Q: The target is an alanine acetyltransferase from Paenibacillaceae.

Target sequence: MQMLDQRVYVRFPEEADAEQLTGMFKRNREFFEKFSPTNPDEFYTEEQQLQMIKKSNADRAEDRKYDFIVCHMADDRIIGNVGLSFVVRGPLQCCMIGYCLDQDYNGKGYMTEAVKQVVRYAFEELKFHRITGEASPRNPGSMRVLENAGFHKEGIAQSNVKINGVWEDHQVLAIINPSERS

Starting nanobody, numbered sequentially: QVQLQESGGGLVQAGGSLRLSCAASGRTSSISTTGWFRQAPGKEREFVAAILRSGDSTYDADSVKGRFAISRDNAKNTVYLQMNSLKPEDTAVYYCAASRSIAGYRRAEDYDYWGQGTQVTVSS

The predicted pose of the binder on its target:
Amino acid sequence: MQMLDQRVYVRFPEEADAEQLTGMFKRNREFFEKFSPTNPDEFYTEEQQLQMIKKSNADRAEDRKYDFIVCHMADDRIIGNVGLSFVVRGPLQCCMIGYCLDQDYNGKGYMTEAVKQVVRYAFEELKFHRITGEASPRNPGSMRVLENAGFHKEGIAQSNVKINGVWEDHQVLAIINPSERS
Amino acid sequence: QVQLQESGGGLVQAGGSLRLSCAASGRTSSISTTGWFRQAPGKEREFVAAILRSGDSTYDADSVKGRFAISRDNAKNTVYLQMNSLKPEDTAVYYCAASRSIAGYRRAEDYDYWGQGTQVTVSS
Repeated sequence: MQMLDQRVYVRFPEEADAEQLTGMFKRNREFFEKFSPTNPDEFYTEEQQLQMIKKSNADRAEDRKYDFIVCHMADDRIIGNVGLSFVVRGPLQCCMIGYCLDQDYNGKGYMTEAVKQVVRYAFEELKFHRITGEASPRNPGSMRVLENAGFHKEGIAQSNVKINGVWEDHQVLAIINPSERS
Repeated sequence: QVQLQESGGGLVQAGGSLRLSCAASGRTSSISTTGWFRQAPGKEREFVAAILRSGDSTYDADSVKGRFAISRDNAKNTVYLQMNSLKPEDTAVYYCAASRSIAGYRRAEDYDYWGQGTQVTVSS
């Protein structure tokens, strides 16, 4: 994967990012709530975003969760995030990927590029064997991101997540570390 | 934009030591990974060592493991390469490189910014 051809990059969040992250979440609140559980109003404050960044750094140090911000290459603007959660080691060596993208950057393949970078880091540096993702059938764009990044479908998680009062099915997808197959 | 300036190269006898420095300026807060590469005449540029911004994750090429150590001083925005037990085969131009991305560190194409290089010559 060559940096010269990429339009986005991923990095760990820093405390100075709190203001931009707050702004991104505020302007995308209605869009993100269509397909995800709602956040409390406090989530949309700079103070809460700063605390979440501090927790993110602590969780990473303990191998519990890995949060990445997605930045636009041309101007370093924060345009989204990707997370690796539900980390399980031992014989499983697995985690689950989730992500969101600023609606102004949809439809350009940016999140696919970011997911590929996070998957590369997860396999090469964190030594995960397997990464899963779950996508709502109501959000085919999110499913397409995972498929374009090399994830394959593994079935339907029935009644998986309660969103706006309704339990919804999710498509389960996964990707396997090619250096550890067989 | 980020600018990188190497220093500390020179001529040293086999078995000796040098410390290279890579001072970063500009938007240094955007740097996630800093690495050292080297290129001997007629050879491809090769990975030597890398350090993540956290400071606790470092990586070395097998050819230098146990002899070279990468470190950083965040207050000075400077990354160091301590080179001990130098051998004639370590003779090369050493390049500092930096990446905004956390993805990858071993390949030259993983890096966005490059210094001009500093010559290290190890005489027998």

A: Every structure and outcome here is computed by a predictive model, and none is measured in an experiment.

Q: What happens when the binder's aspartate 110 changes to glutamate and aspartate 112 to valine?

A: The mutant scores about level with the starting design, which stays the reference. In CDR3, Glu110 keeps the salt bridge to target Arg120 and also rests against it, while Val112 meets target Met3, which Asp112 only grazed. The binder shifts, gaining CDR1 hydrogen bonds but losing its Arg100 salt bridge and Ile102 backbone hydrogen bond, so gains and losses may cancel.

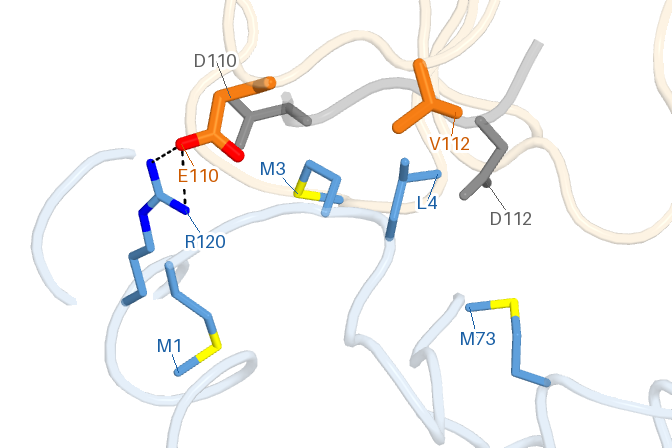
Aspartate 110 to glutamate and aspartate 112 to valine, with old side chains gray, new ones orange, and target residues including Met3 and Arg120 blue. Each close-up shows one of several predicted models, with close polar atoms joined by dashes; the discussion ignores those that don't recur across predictions.

Q: What about serine 30 to tryptophan with arginine 53 to tryptophan?

A: This pair is predicted to weaken binding. In the reference, CDR1's Ser30 only brushes target Arg11, while CDR2's Arg53 forms a salt bridge with target Glu14. The mutant cannot be placed reliably, so the lost charge and added bulk are only possible explanations.

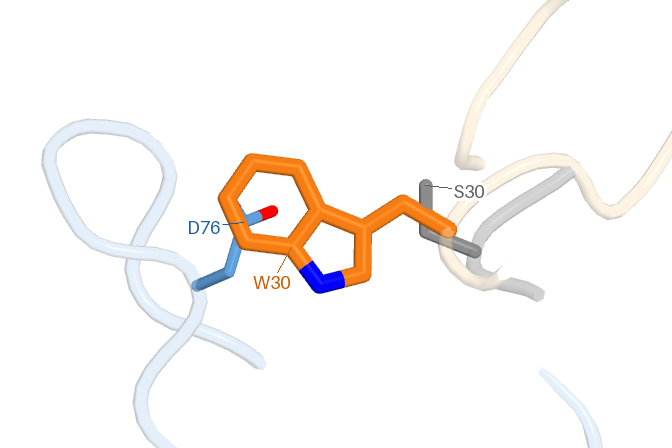
Serine 30 to tryptophan, shown with target Asp76.

Q: And leucine 52 to alanine with serine 54 to valine?

A: That mutant scores above the reference and replaces it. Within CDR2, Ala52 gives up a faint contact with target Tyr121, and Val54 settles against target Glu14, where serine had no steady partner. Binder Arg106 also gains a salt bridge to target Glu125. Trimming one side chain while making its neighbor more hydrophobic may improve the loop's fit, though neither change can take the credit alone.

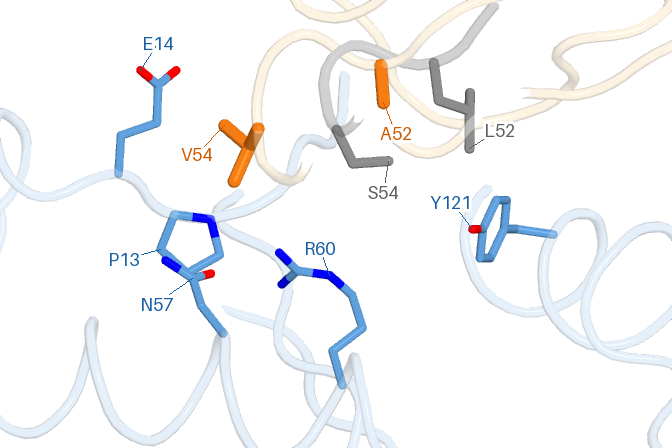
Serine 54 to valine and leucine 52 to alanine, with target Pro13, Glu14 and Tyr121.

Q: How do arginine 53 to lysine and arginine 106 to asparagine fare?

A: They are predicted to strengthen binding, and both carry forward. Lys53 preserves the charge pairing with target Glu14, whereas Asn106 in CDR3 gives up the bridge to target Glu125. Binder Tyr59 now hydrogen bonds to that glutamate, Ser101 switches its hydrogen bond from the target's Val10 backbone to Gln117, and Val54 loses its packing. These exchanges do not clearly explain the gain.

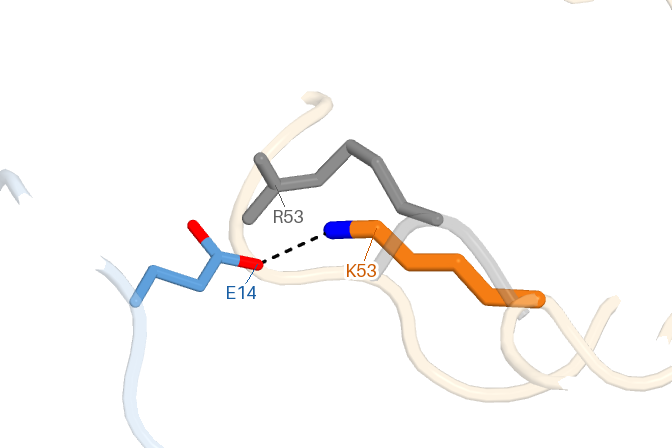
Arginine 53 to lysine, shown with target Glu14.

Q: What comes of serine 29 to proline and arginine 100 to serine?

A: The mutant scores far below the reference. Ser29 in CDR1 hardly reaches the target, but Arg100 in CDR3 lies against target Tyr9 and Met73, hydrogen bonds to the Met73 backbone and pairs with Asp76. Serine is probably too short to replace those contacts, and proline may distort CDR1. No dependable arrangement of the complex emerges to test either idea.

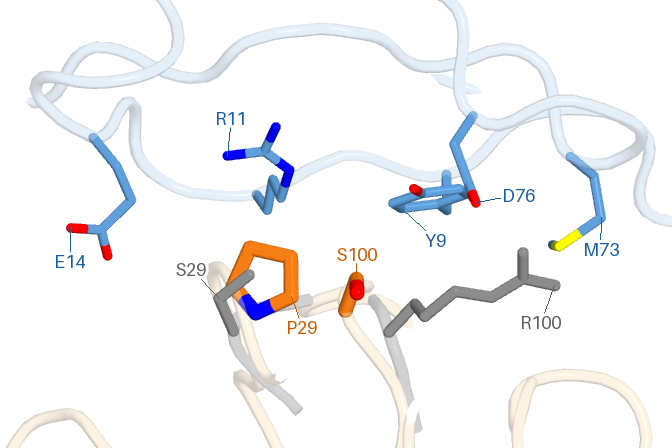
Arginine 100 to serine and serine 29 to proline, with target Tyr9, Glu14, Met73 and Asp76.

Q: Suppose the changes are arginine 100 to glutamine and isoleucine 102 to phenylalanine?

A: Predicted binding weakens sharply, and the binder's placement becomes uncertain. Besides removing Arg100, this alters a closely surrounded CDR3 residue: Ile102 sits among the target's Val10, Arg11, Phe12, Phe68 and Tyr121, its backbone hydrogen bonded to that of Val10. A rigid aromatic ring may not fit there, but its effect cannot be separated from glutamine's.

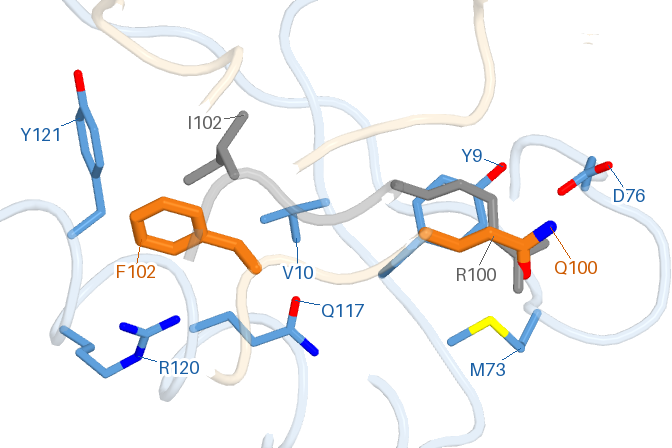
Isoleucine 102 to phenylalanine and arginine 100 to glutamine, with target Tyr9, Val10, Asp76 and Tyr121.

Q: What do tyrosine 105 to isoleucine and aspartate 110 to glutamate do?

A: Together they score above the reference and are kept. Ile105 in CDR3 touches the target only lightly, as tyrosine did. Glu110 retains the bridge to target Arg120 and adds a hydrogen bond to Gln6. Binder Tyr59 moves its hydrogen bond from target Glu125 to Tyr121 and leans on that residue, while Val54 regains target Glu14 and Ser101 loses its bond to target Gln117. Some of the benefit may therefore be indirect.

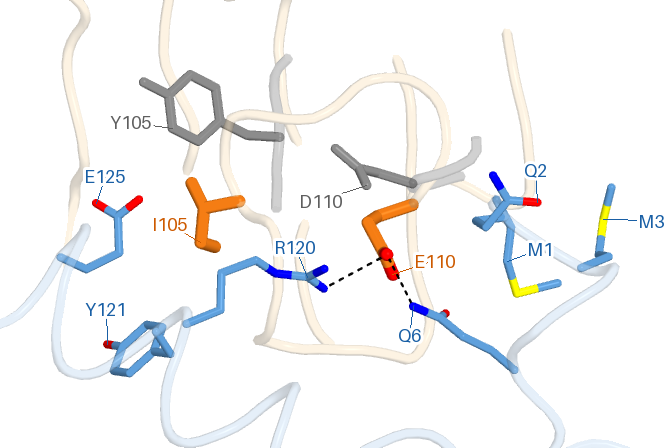
Aspartate 110 to glutamate and tyrosine 105 to isoleucine, with target Gln6, Arg120, Tyr121 and Glu125.

Q: How about asparagine 106 to arginine, glutamate 110 to aspartate and aspartate 112 to arginine?

A: This combination is predicted to strengthen binding and becomes the reference. Where asparagine made glancing contacts, Arg106 restores the salt bridge to target Glu125. Asp110 still pairs with target Arg120, and trades the Gln6 bond for packing on Met3 and a hydrogen bond to its backbone. Arg112 reaches target Leu4, whereas aspartate merely skimmed Met1. Both charge pairing and a closer fit to the target's N-terminus plausibly contribute.

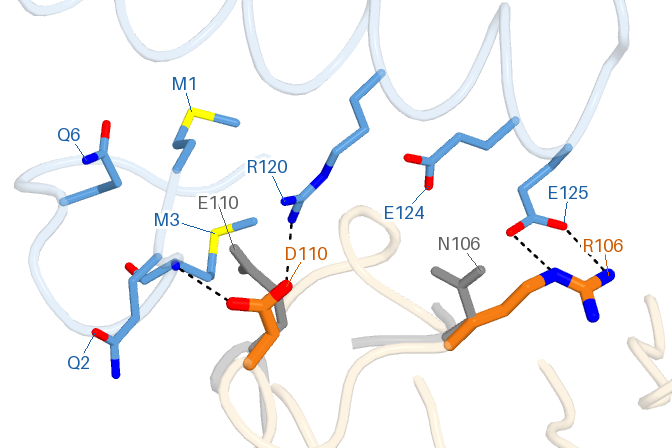
Glutamate 110 to aspartate and asparagine 106 to arginine, with target Met3, Arg120 and Glu125.

Q: What follows from tyrosine 59 to aspartate and alanine 103 to proline?

A: The mutant falls far below the reference. Asp59 in CDR2 loses tyrosine's hold on target Tyr121 and puts a negative charge near target Glu125, which probably repels it. Pro103 in CDR3 keeps alanine's contact with target Gln117 and adds Val10, but neighboring Ile102 loses its packing against target Val10 and Phe68. Either change could be costly.

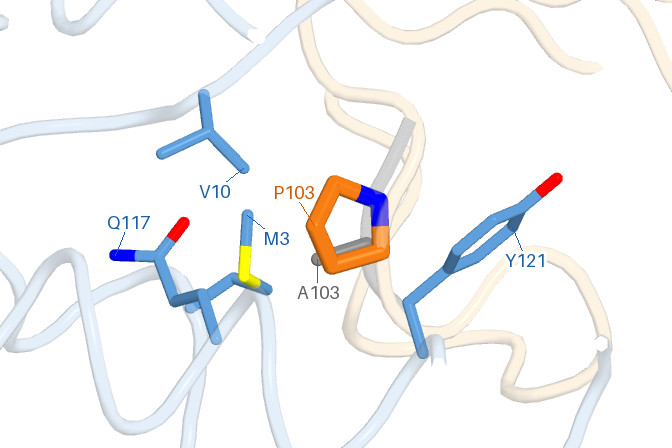
Alanine 103 to proline, with target Val10 and Gln117.

Q: And arginine 100 to isoleucine, glutamate 109 to glutamine and tyrosine 111 to tryptophan?

A: Predicted binding is essentially unchanged, so the reference stands. Ile100 still rests on target Tyr9 but drops arginine's contacts with Met73 and Asp76. Binder positions 109 and 111 remain at the fringe, near target Leu4. This suggests that the salt bridge at 100 is dispensable if a hydrophobic side chain covers Tyr9, something serine and glutamine may do poorly.

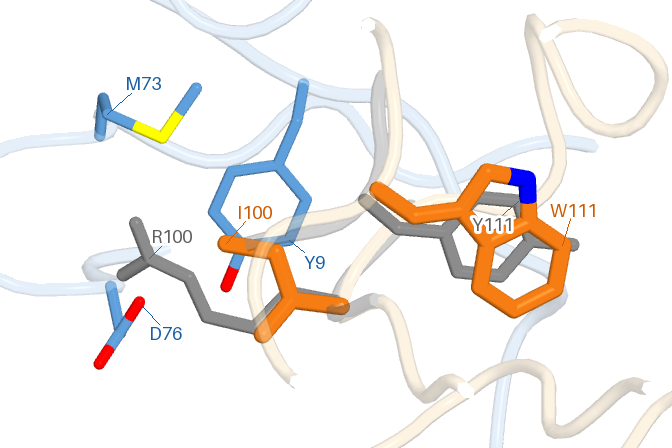
Arginine 100 to isoleucine and tyrosine 111 to tryptophan, with target Tyr9, Met73 and Asp76.

Q: What about alanine 52 to glutamine, glycine 104 to arginine and aspartate 110 to glutamate?

A: They are predicted to weaken binding greatly. Gln52 makes fuller contact with target Phe12 than alanine did, but Arg104 in CDR3 presses a positive charge against target Arg120, which glycine scarcely touched. Glu110 bonds to target Gln6 and loses both Met3 and the Arg120 bridge. Since glutamate keeps that bridge in other mutants, repulsion and crowding from Arg104 are a plausible cause.

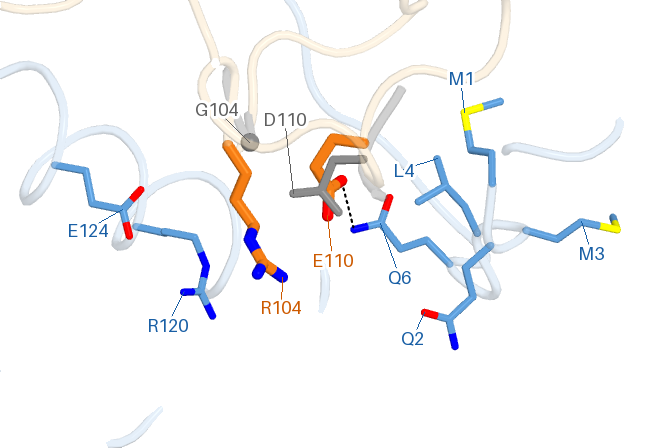
Aspartate 110 to glutamate and glycine 104 to arginine, with target Met3, Gln6 and Arg120.

Q: How does lysine 53 to arginine with aspartate 110 to glutamate compare?

A: It scores on a par with the reference and is not kept. Both changes conserve charge, and the respective salt bridges to target Glu14 and Arg120 survive, although some contacts with target Met3 and Leu4 go. Charge seems to matter more than length at these positions.

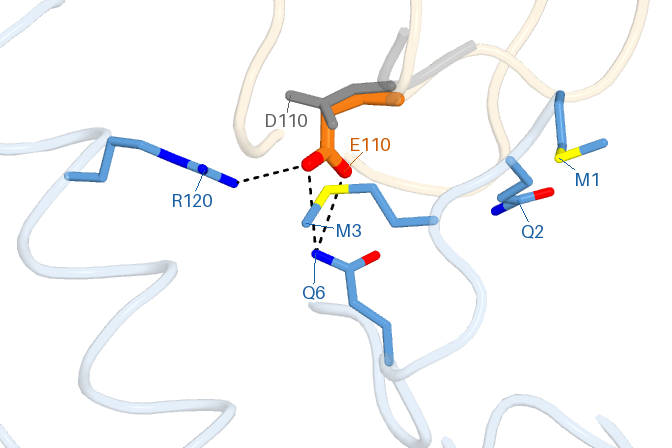
Aspartate 110 to glutamate, with target Met3 and Arg120.

Q: What is the effect of alanine 103 to threonine and arginine 106 to serine?

A: The mutant scores below the reference. Thr103 adds target Tyr121 to alanine's contact with Gln117, while short, neutral Ser106 loses the packing and salt bridge with target Glu125. That loss may matter, but an earlier mutant improves without this bridge, so threonine's bulk could also be responsible.

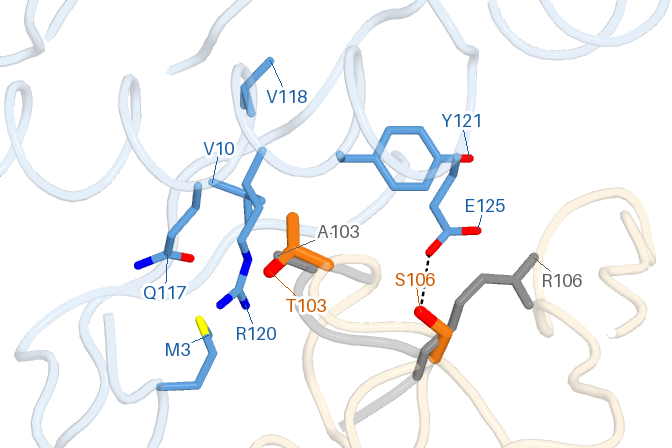
Alanine 103 to threonine and arginine 106 to serine, with target Gln117, Tyr121 and Glu125.

Q: And valine 54 to serine with arginine 107 to proline?

A: Predicted binding holds steady, and the reference stays. Ser54 gives up valine's packing against target Phe12 and Glu14, though binder Ala52 now meets Phe12. In CDR3, Pro107 loses a salt bridge to target Glu124 but also removes a positive charge beside target Arg120. Relief of that repulsion may offset the lost contacts.

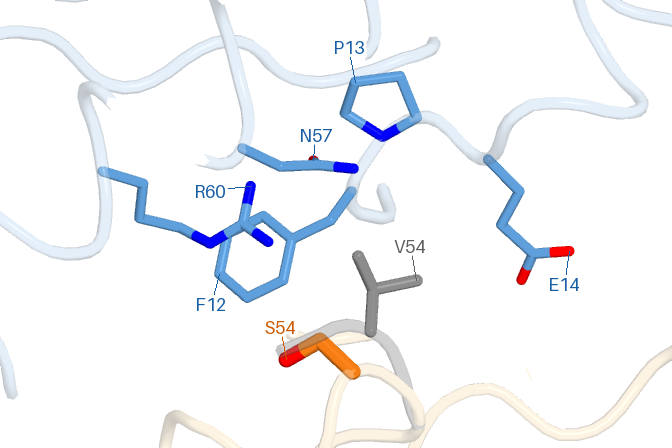
Valine 54 to serine, with target Phe12, Glu14 and Arg60.

Q: What happens with glycine 104 to glutamate and glutamate 109 to histidine?

A: Weaker binding is predicted. Unlike glycine, Glu104 lies against target Met3 and bridges to Arg120, and His109 firms up a marginal contact with target Gln2. However, binder Asp110 loses its own Arg120 bridge, while Arg100 and Arg112 lose packing on target Met73 and Leu4, respectively. The new acid appears to displace an existing partner.

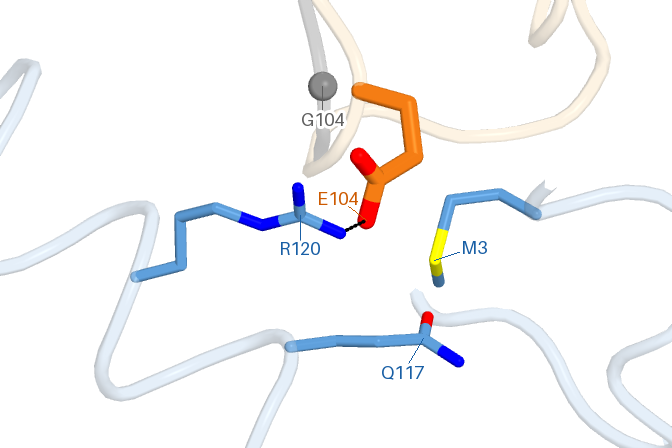
Glycine 104 to glutamate, with target Met3, Gln117 and Arg120.

Q: How do serine 101 to tyrosine and arginine 106 to valine turn out?

A: They score far below the reference. Ser101 in CDR3 fits against target Met3 and Tyr9 and hydrogen bonds to the Val10 backbone. Tyrosine bonds to the Met3 backbone instead and reaches Met73, while Val106 loses target Glu125 and finds no lasting partner. The binder shifts, breaking CDR2 contacts with target Glu14 and Tyr121, perhaps because the large ring pushes it out of position.

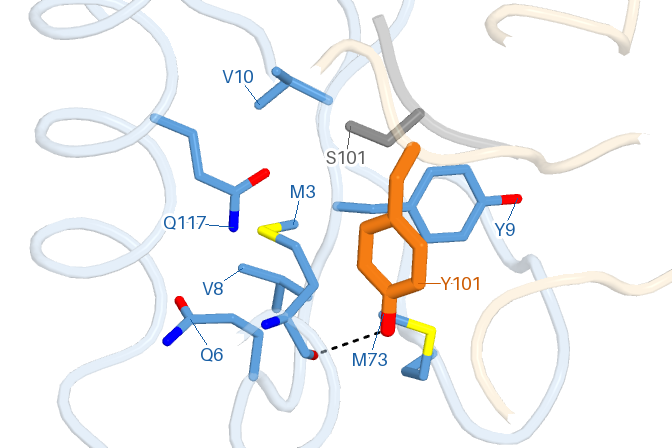
Serine 101 to tyrosine, with target Met3, Tyr9, Val10 and Met73.

Q: Which design is best overall?

A: It combines leucine 52 to alanine, arginine 53 to lysine, serine 54 to valine, tyrosine 105 to isoleucine and aspartate 112 to arginine, with positions 106 and 110 back at their original residues. It scores far above the start, and its interface is predicted with confidence.

Its sequence is: QVQLQESGGGLVQAGGSLRLSCAASGRTSSISTTGWFRQAPGKEREFVAAIAKVGDSTYDADSVKGRFAISRDNAKNTVYLQMNSLKPEDTAVYYCAASRSIAGIRRAEDYRYWGQGTQVTVSS

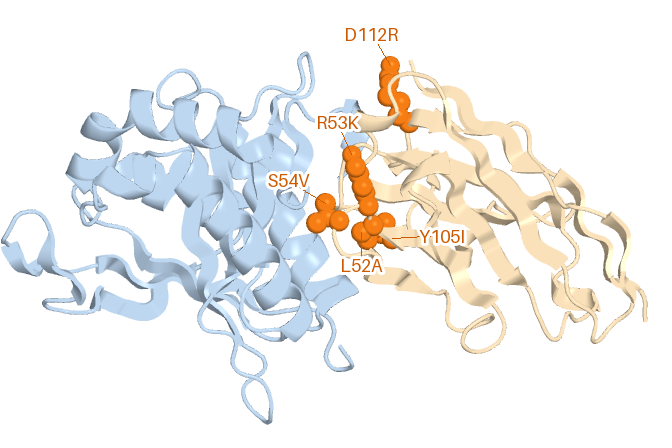
The final complex, with the target pale blue, the binder pale orange and side chains that differ from the start as orange spheres.

Q: What does this target want from a binder?

A: The predictions favor an interface centered on CDR3, although changes made together leave individual roles inferred. Binder Ile102 pairs with the target's Val10 backbone and fills the space by Phe12, Phe68 and Tyr121, flanked by small residues: Ser101, Ala103 and Gly104. Position 100 suits arginine or isoleucine lying against target Tyr9.

Around this center, they favor complementary charges: a positive residue at 53 for target Glu14, an acid at 110 for target Arg120 and, less certainly, arginine at 106 for target Glu125. Binder Tyr59 and Ile105 cover target Tyr121, while Val54 and Arg112 add packing that seems less essential.

Designs score lower when they put larger side chains at 101 through 104, bring like charges together at 59 or 104, lose the positive charge at 53, or disrupt the pairing between position 110 and target Arg120.